The target is a nuclear transport factor 2 family protein from Catalimonadaceae.

Target sequence: MKHIQYLFVLPFLLLMACGPSEEEKFEQQVRSRAIEYFSTYQKREDWNKFLSFYHPKVTFTDAALKTRTRGLEDFKEFYNWPDSNFQKISPAQKHLELQDIITQDSLVVARGHFNPFYWHGEKQEWTGGFTIWLYFDKDLKIRHQVDYIQYPASVILSARR

Starting minibinder sequence: MKKKSKLEKILIHQILFNVIQDIFFDYVEDEDDDGISPESLDKLYDEFYEVMDKVTEKFENSDNDDLDELLEELEEELQKILKRR

Predicted complex (target, then binder):
Amino acid sequence: MKHIQYLFVLPFLLLMACGPSEEEKFEQQVRSRAIEYFSTYQKREDWNKFLSFYHPKVTFTDAALKTRTRGLEDFKEFYNWPDSNFQKISPAQKHLELQDIITQDSLVVARGHFNPFYWHGEKQEWTGGFTIWLYFDKDLKIRHQVDYIQYPASVILSARR
Amino acid sequence: MKKKSKLEKILIHQILFNVIQDIFFDYVEDEDDDGISPESLDKLYDEFYEVMDKVTEKFENSDNDDLDELLEELEEELQKILKRR
Repeated sequence: MKHIQYLFVLPFLLLMACGPSEEEKFEQQVRSRAIEYFSTYQKREDWNKFLSFYHPKVTFTDAALKTRTRGLEDFKEFYNWPDSNFQKISPAQKHLELQDIITQDSLVVARGHFNPFYWHGEKQEWTGGFTIWLYFDKDLKIRHQVDYIQYPASVILSARR
Repeated sequence: MKKKSKLEKILIHQILFNVIQDIFFDYVEDEDDDGISPESLDKLYDEFYEVMDKVTEKFENSDNDDLDELLEELEEELQKILKRR
């Protein structure tokens, strides 16, 4: 009687142990990593943690500014969080708000907007949003990134000159 | 009713994003007019995005999959804005 009960429990435990496939597990890890990335980004405080998400050979494009970077050192010069000309409205304010995050295999696409901030002491109130594409490698590092940011036209003209 | 996935909507929006960039900044380059203020350029650009959003929403709410018709409508609306300037 008791031995029969254990035999029936064992097959059910094996079925429950057959969880998500390796591909589903990886996609879940990519999504989790991207959530951590945007959590770091919206605080905009820990530059070393932010850079830790990137592969050393990352390639990056800003679509509106027509800017490309190759490798992490080039990327750092563009994204340059240590620049003292940037300042949040208040220390506790999130720099960005996410609206959507879509994960498919190693790709993450996130939509949101930036909250107001100071740049060279002038308040920036960007009314547009962003779409950020993150391409993760098998080690959960960002290998390629594309930013689609609705900058004010004056910002784009200044950067493209 | 809704036929397009979330990712497809984003891809369409990004195609239009690139198109309005090209049209707007070609216009700015072609105008040899130094009387246009940065504020006026920002307003005009915001109008471009408003048209893009409107055209995208109309397309997303229809069964229309013809991207060429979408791009033609977008360009027509943007030229109306530029003609008034």

All structures and binding changes described here come from computer prediction, with no laboratory measurement.

## Mutant 1: Q14W

Binder Q14, in helix 1, hydrogen-bonds to target T131 and packs against T131, W133 and Y148. Is predicted binding preserved in the Q14W mutant?

No, it is reduced, and the starting sequence remains the working design. W14 touches only Y148, although binder I10 gains contact with target I102. The large ring probably cannot settle among these strand residues as glutamine does.

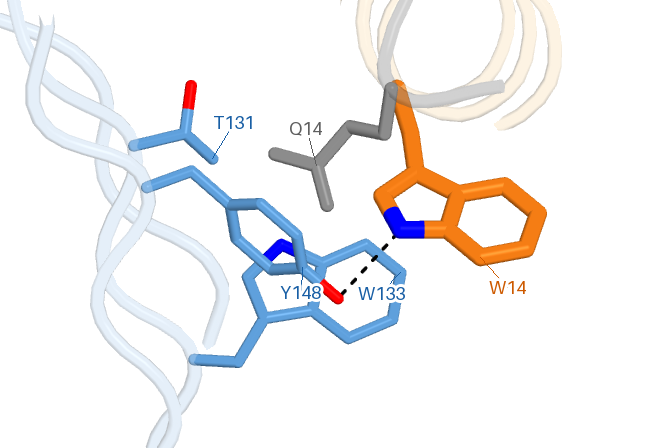
Q14W beside target T131, W133 and Y148, with the old side chain gray, the new one orange and target residues blue. Dashes in these pictures mark polar contacts in a single prediction; only those that persist from model to model count as bonds in the text.

## Mutant 2: F24H

Binder F24, in helix 1, rests on target A153. If F24H were made, would predicted binding suffer?

Yes, severely, so F24 stays. The binder can no longer be placed with confidence. Histidine may be too polar for this hydrophobic patch, though one contact hardly explains so large a loss.

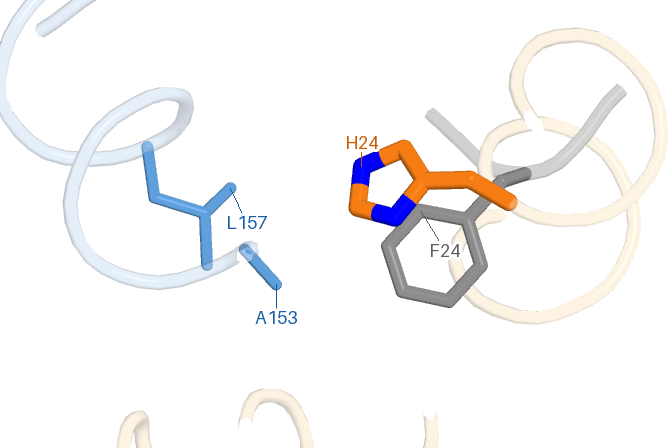
F24H with target A153 and L157.

## Mutant 3: L11P and Y49Q

Binder L11, in helix 1, lies against target W133, and Y49, in helix 2, against target Q150. True or false: L11P with Y49Q is predicted to favor binding over the working design.

False; the pair is predicted to disfavor it heavily and is dropped. No reliable binding arrangement emerges. Proline may disrupt helix 1, and glutamine removes an aromatic surface, so either could be responsible.

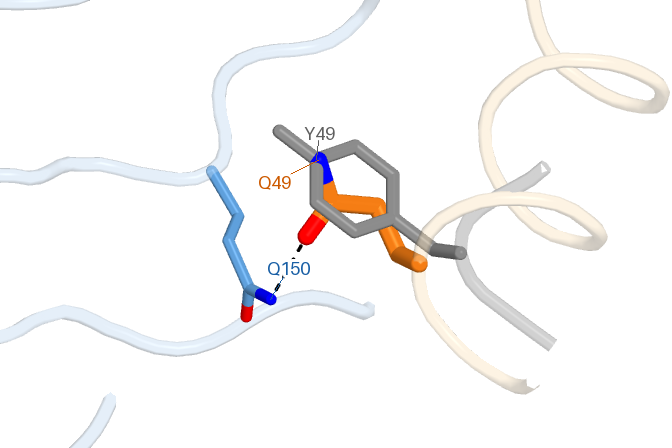
Y49Q with target Q150.

## Mutant 4: F17Y and Y45A

Binder F17, in helix 1, contacts target A64, Y148 and I149, while Y45, in helix 2, covers target P152, A153 and I156. Claim: the F17Y/Y45A mutant and the working design are predicted to bind about equally. True or false?

False; the mutant's predicted binding is worse, and neither replacement is kept. Y17 hydrogen-bonds to the I149 backbone and touches Q150, while A45 only grazes A153. Binder L41 gains target A153 and L157, but binder Q14 stops packing on T131 and W133. The gains apparently cannot offset the lost packing, though the two replacements' effects cannot be separated.

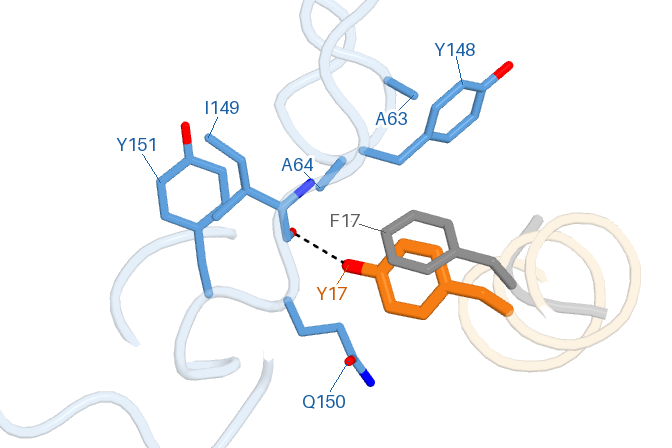
F17Y among target A63, A64 and Y148 to Y151.

## Mutant 5: V28I

Binder V28, in helix 1, touches target L157. Is the V28I mutant predicted to be a stronger or weaker binder than the working design?

Neither; it is about on par, and V28 stays. I28 has no consistent contact with the target, suggesting that this position contributes little.

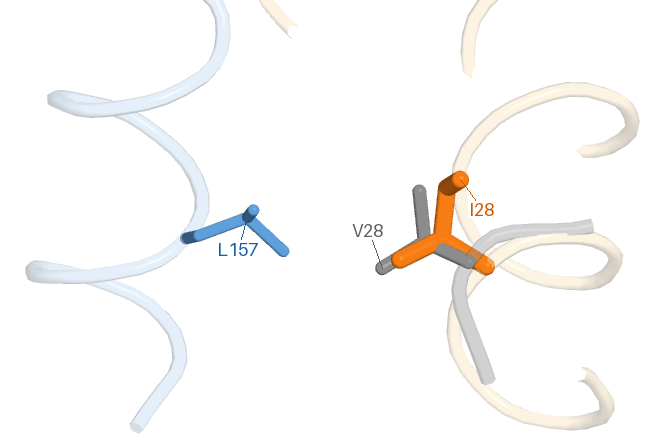
V28I with target L157.

## Mutant 6: Q14T and F25L

Binder Q14 sits against target T131, W133 and Y148, and F25, in helix 1, spans target A153, I156, L157 and R160. Is predicted binding preserved with Q14T and F25L?

No, it falls, and both are discarded. T14 keeps W133 and Y148 but loses T131, while L25 touches only K66 and R160. Additions elsewhere, including a salt bridge from binder E29 to target R160, do not compensate. Leaving the target's hydrophobic helix face is a plausible cost, but Q14T may also contribute.

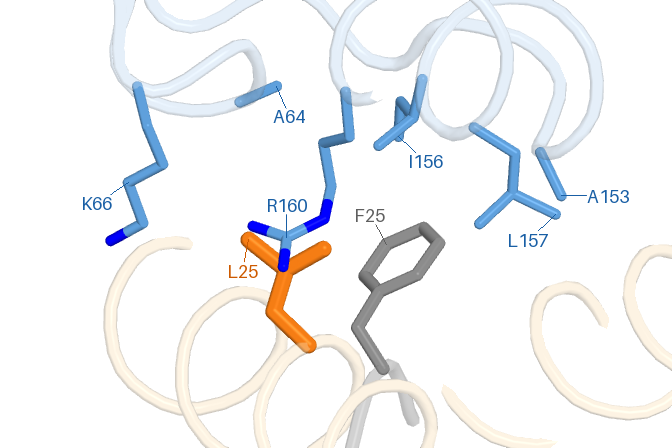
F25L with target A64, K66, A153, I156, L157 and R160.

## Mutant 7: Q21Y and P38L

Binder Q21, in helix 1, touches target A64 and hydrogen-bonds to R160, while P38, in helix 2, brushes target S154. If Q21Y and P38L were made, would predicted binding suffer?

No, it would hold steady, and the working design is unchanged. Y21 hydrogen-bonds to R160 and the A64 backbone and packs on A64, K66, I156 and R160, while L38 settles on S154. Farther along the interface, the binder's K6 salt bridge and some L11 and Q14 packing disappear, so gains and losses may cancel.

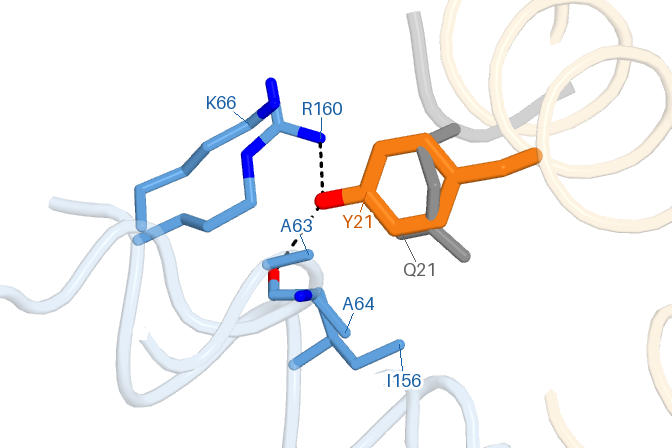
Q21Y with target A63, A64, K66, I156 and R160.

## Mutant 8: Q21W and F25M

Binder Q21 and F25 sit one turn apart and share target R160, with Q21 also touching A64 and F25 covering A153, I156 and L157. True or false: Q21W with F25M is predicted to favor binding.

False; predicted binding is far worse, and the pair is set aside. The modelled complex is too uncertain to read contacts from. Tryptophan may crowd the site, or flexible methionine may substitute poorly for a flat ring.

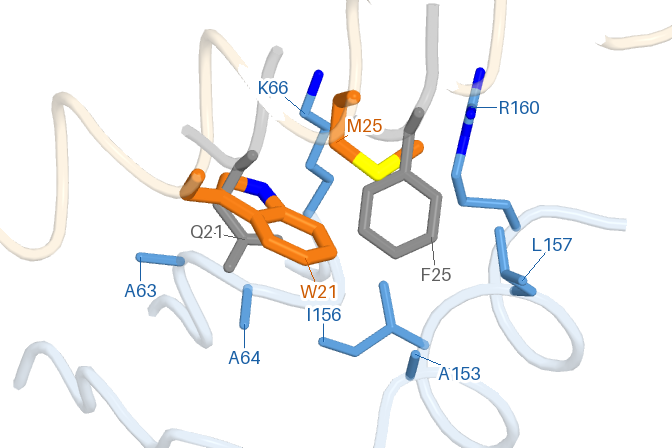
Q21W and F25M with target A63, A64, K66, A153, I156, L157 and R160.

## Mutant 9: Q14S

Binder Q14 packs on target T131, W133 and Y148, with a hydrogen bond to T131. Claim: the Q14S mutant and the working design are predicted to bind about equally. True or false?

False; the mutant is predicted to bind better and becomes the working design. S14 hydrogen-bonds to W133 and packs against W133 and Y148. Binder L7 gains target Q104 and V109, and binder F17 gains target A63. A small polar side chain may let helix 1 seat more closely. Threonine, tried only alongside F25L, did not form this hydrogen bond.

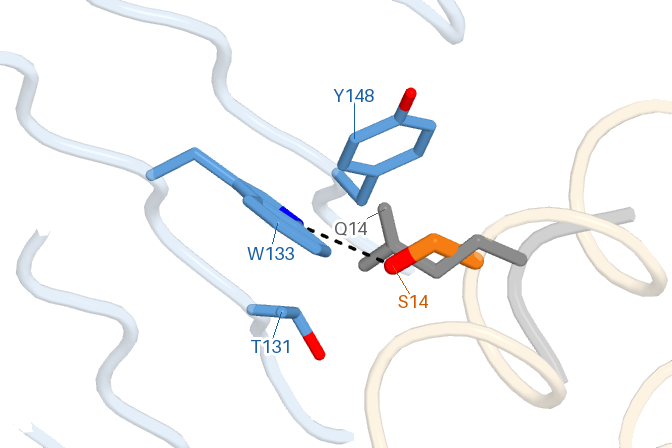
Q14S with target T131, W133 and Y148.

## Mutant 10: Q21V and Y49F

In the working design, binder Q21 now touches only target A64, while Y49 packs on target Q150 and Y151 and hydrogen-bonds to the Y151 backbone. Is the Q21V/Y49F mutant a stronger or weaker predicted binder?

It is predicted to be stronger, and both replacements join Q14S in the working design. V21 keeps A64, F49 keeps Q150, and binder D46 gains a hydrogen bond to target T127, although binder L7 loses V109. Nonpolar valine plausibly suits the alanine, and the tyrosine hydroxyl appears dispensable, but neither replacement can be credited alone.

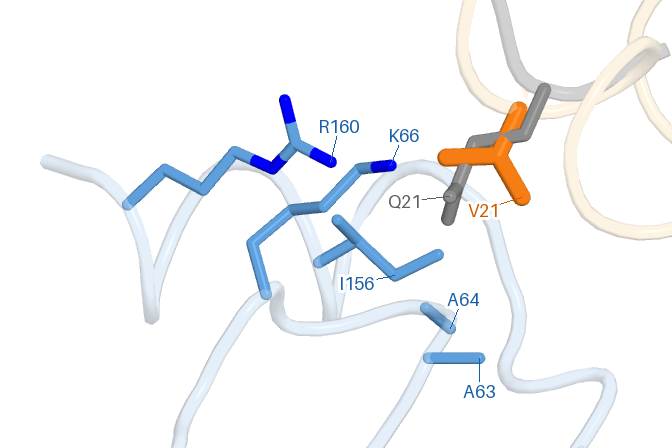
Q21V with target A63, A64, K66, I156 and R160.

## Mutant 11: H13E

Binder H13, in helix 1, makes only glancing contact with target T131. Is predicted binding preserved in the H13E mutant?

Yes, essentially preserved, and H13 is retained. E13 forms a salt bridge with target R111, and binder L7 regains V109. The charge pair may do little more than repay the cost of shedding water.

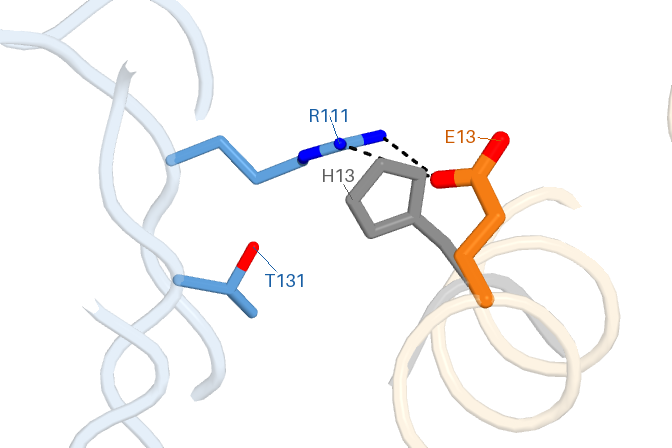
H13E with target R111 and T131.

## Mutant 12: K9E and F25E

In helix 1, binder K9 has no lasting target contact, whereas F25 covers target A153, I156, L157 and R160. If K9E and F25E were made, would predicted binding suffer?

Yes, it would, so neither is adopted. E9 also stays clear of the target, and E25 trades the ring's packing for a salt bridge with K66. Binder K6 comes near the like-charged target R111, and binder D42 loses a hydrogen bond to target S154. F25E is the likelier cause, since it removes direct contacts.

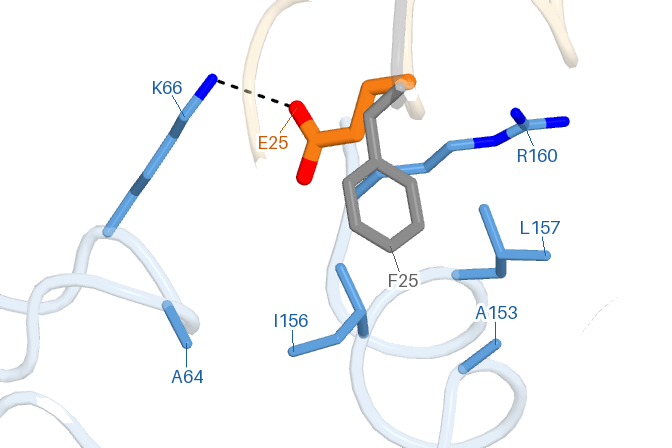
F25E with target A64, K66, A153, I156, L157 and R160.

## Mutant 13: L7K

Binder L7, early in helix 1, packs against target Q104 and W133. True or false: relative to the working design, L7K is predicted to favor binding.

False; it is predicted to disfavor binding sharply, and L7 stays. K7 touches and hydrogen-bonds to Q104 but leaves W133, as does binder I10. The bond from binder D46 to target T127 also goes. A charged side chain probably disturbs the hydrophobic cluster around the tryptophan.

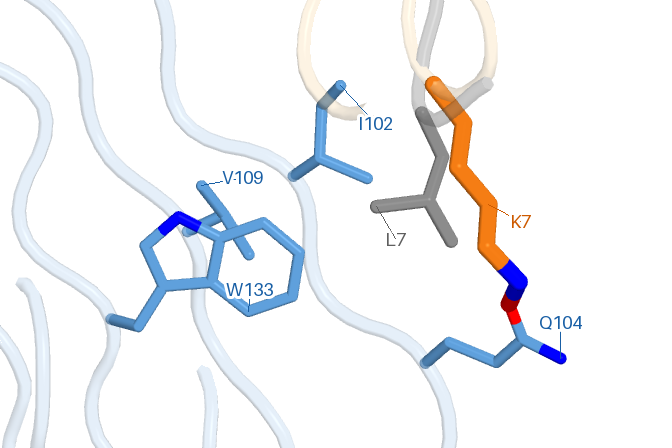
L7K with target I102, Q104, V109 and W133.

## Mutant 14: F25E

Binder F25 lies across target A153, I156, L157 and R160. Claim: the mutant with F25E alone and the working design are predicted to bind about equally. True or false?

False; the mutant is predicted to bind worse, so F25 remains. E25 makes salt bridges with both K66 and R160 but gives up A153, I156 and L157, and binder D42 again loses a bond to S154. F25E is therefore harmful without K9E, suggesting that hydrophobic coverage here is worth more than two charge pairs.

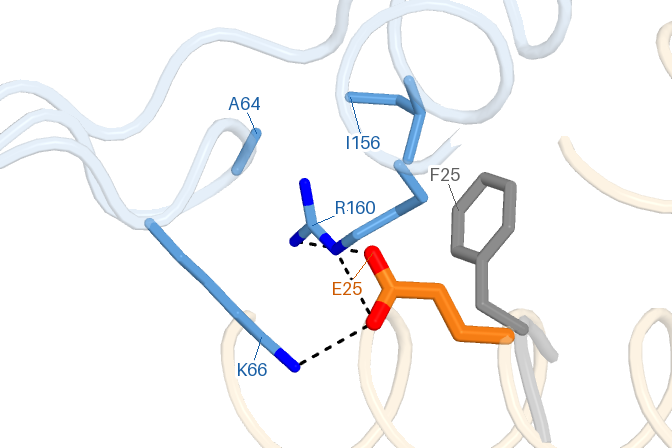
F25E with target A64, K66, I156 and R160, the old binder laid onto the new pose.

## Mutant 15: F17L

Binder F17 now contacts target A63, A64, Y148, I149 and Q150. Is the F17L mutant a stronger or weaker predicted binder than the working design?

It is predicted to be much weaker and is not kept. L17 holds Y148, I149 and Q150 but misses both alanines. Other binder contacts rearrange: I10 and S14 gain target T131, while L7 loses Q104 and W133 and F25 loses A153. Leucine seems too small to bridge the site, which may let helix 1 shift.

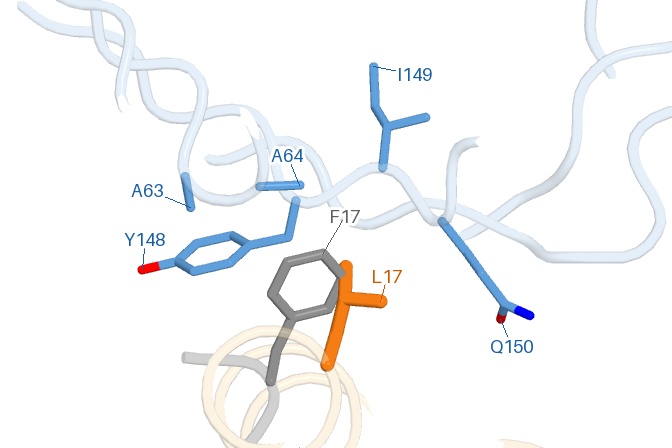
F17L with target A63, A64, Y148, I149 and Q150.

## Mutant 16: K6R and D46N

Binder K6, in helix 1, forms a salt bridge with target D100 and touches I102, while D46, in helix 2, hydrogen-bonds to target T127 and Q150. Is predicted binding preserved with K6R and D46N?

Yes, it is about the same, and the working design stands. R6 reproduces both lysine contacts, and N46 keeps the bond to Q150. Conserved chemistry probably explains the tie, and the T127 bond seems expendable in this pairing.

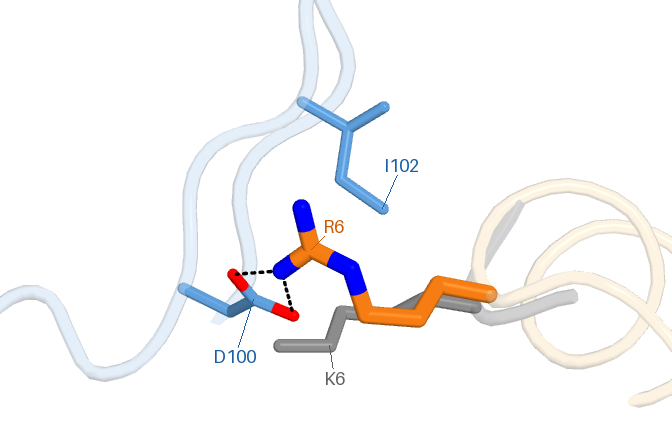
K6R with target D100 and I102.

## Mutant 17: F49E

Binder F49 rests against target Q150. If F49E were made, would predicted binding suffer?

Yes, greatly, so F49 stays. E49 scarcely reaches Q150. Despite some new packing by binder L7 and L41, binder F17 loses target A63, and binder F25 and D42 lose contacts with target A153. The ring may help brace the whole interface, which would also fit the result for the mutant carrying Y49Q.

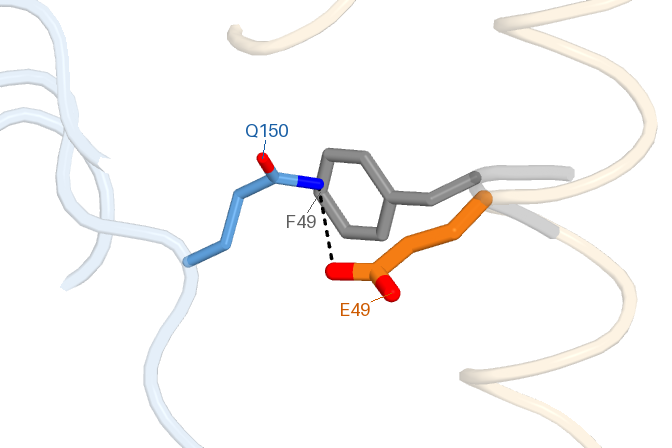
F49E with target Q150.

## What the predictions favor

The best design carries Q14S, Q21V and Y49F. It is predicted to bind far better than the starting design, with a confidently modelled interface.

Final sequence: MKKKSKLEKILIHSILFNVIVDIFFDYVEDEDDDGISPESLDKLYDEFFEVMDKVTEKFENSDNDDLDELLEELEEELQKILKRR

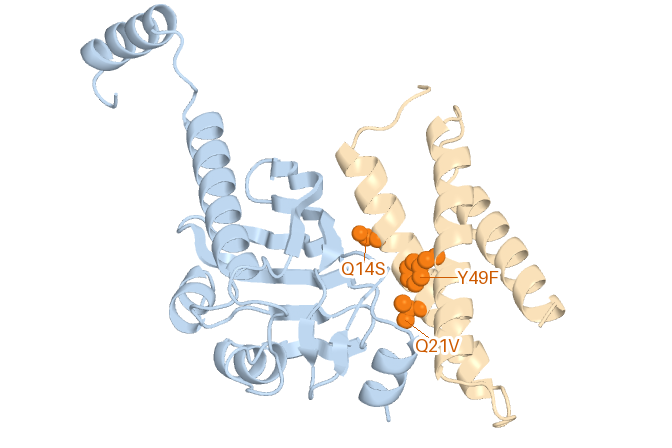
The final complex, with the target pale blue, the binder pale orange and side chains that differ from the start as orange spheres.

The predictions favor a mostly hydrophobic face on binder helix 1. L7, I10 and L11 gather around target W133, with a small polar serine at binder position 14 hydrogen-bonding to it. Phenylalanine at 17 bridges target A63 and A64 to Y148, I149 and Q150, and valine suits position 21 beside A64. Binder F24 and F25 cover the target helix, with F25 reaching from A153 to R160. From helix 2, Y45 joins that patch, and position 49 favors an aromatic ring against target Q150.

Polar contacts complete the modelled interface: binder K6 with target D100, D22 with K66, D42 with A153 and S154, and D46 with T127 and Q150. Binder positions 6, 13, 28 and 46 tolerate the replacements tried.

The predictions argue against tryptophan at binder position 14, leucine at 17, histidine at 24, and the charged side chains tried at 7, 25 and 49. Above all, they disfavor trading hydrophobic packing for a new salt bridge or hydrogen bond.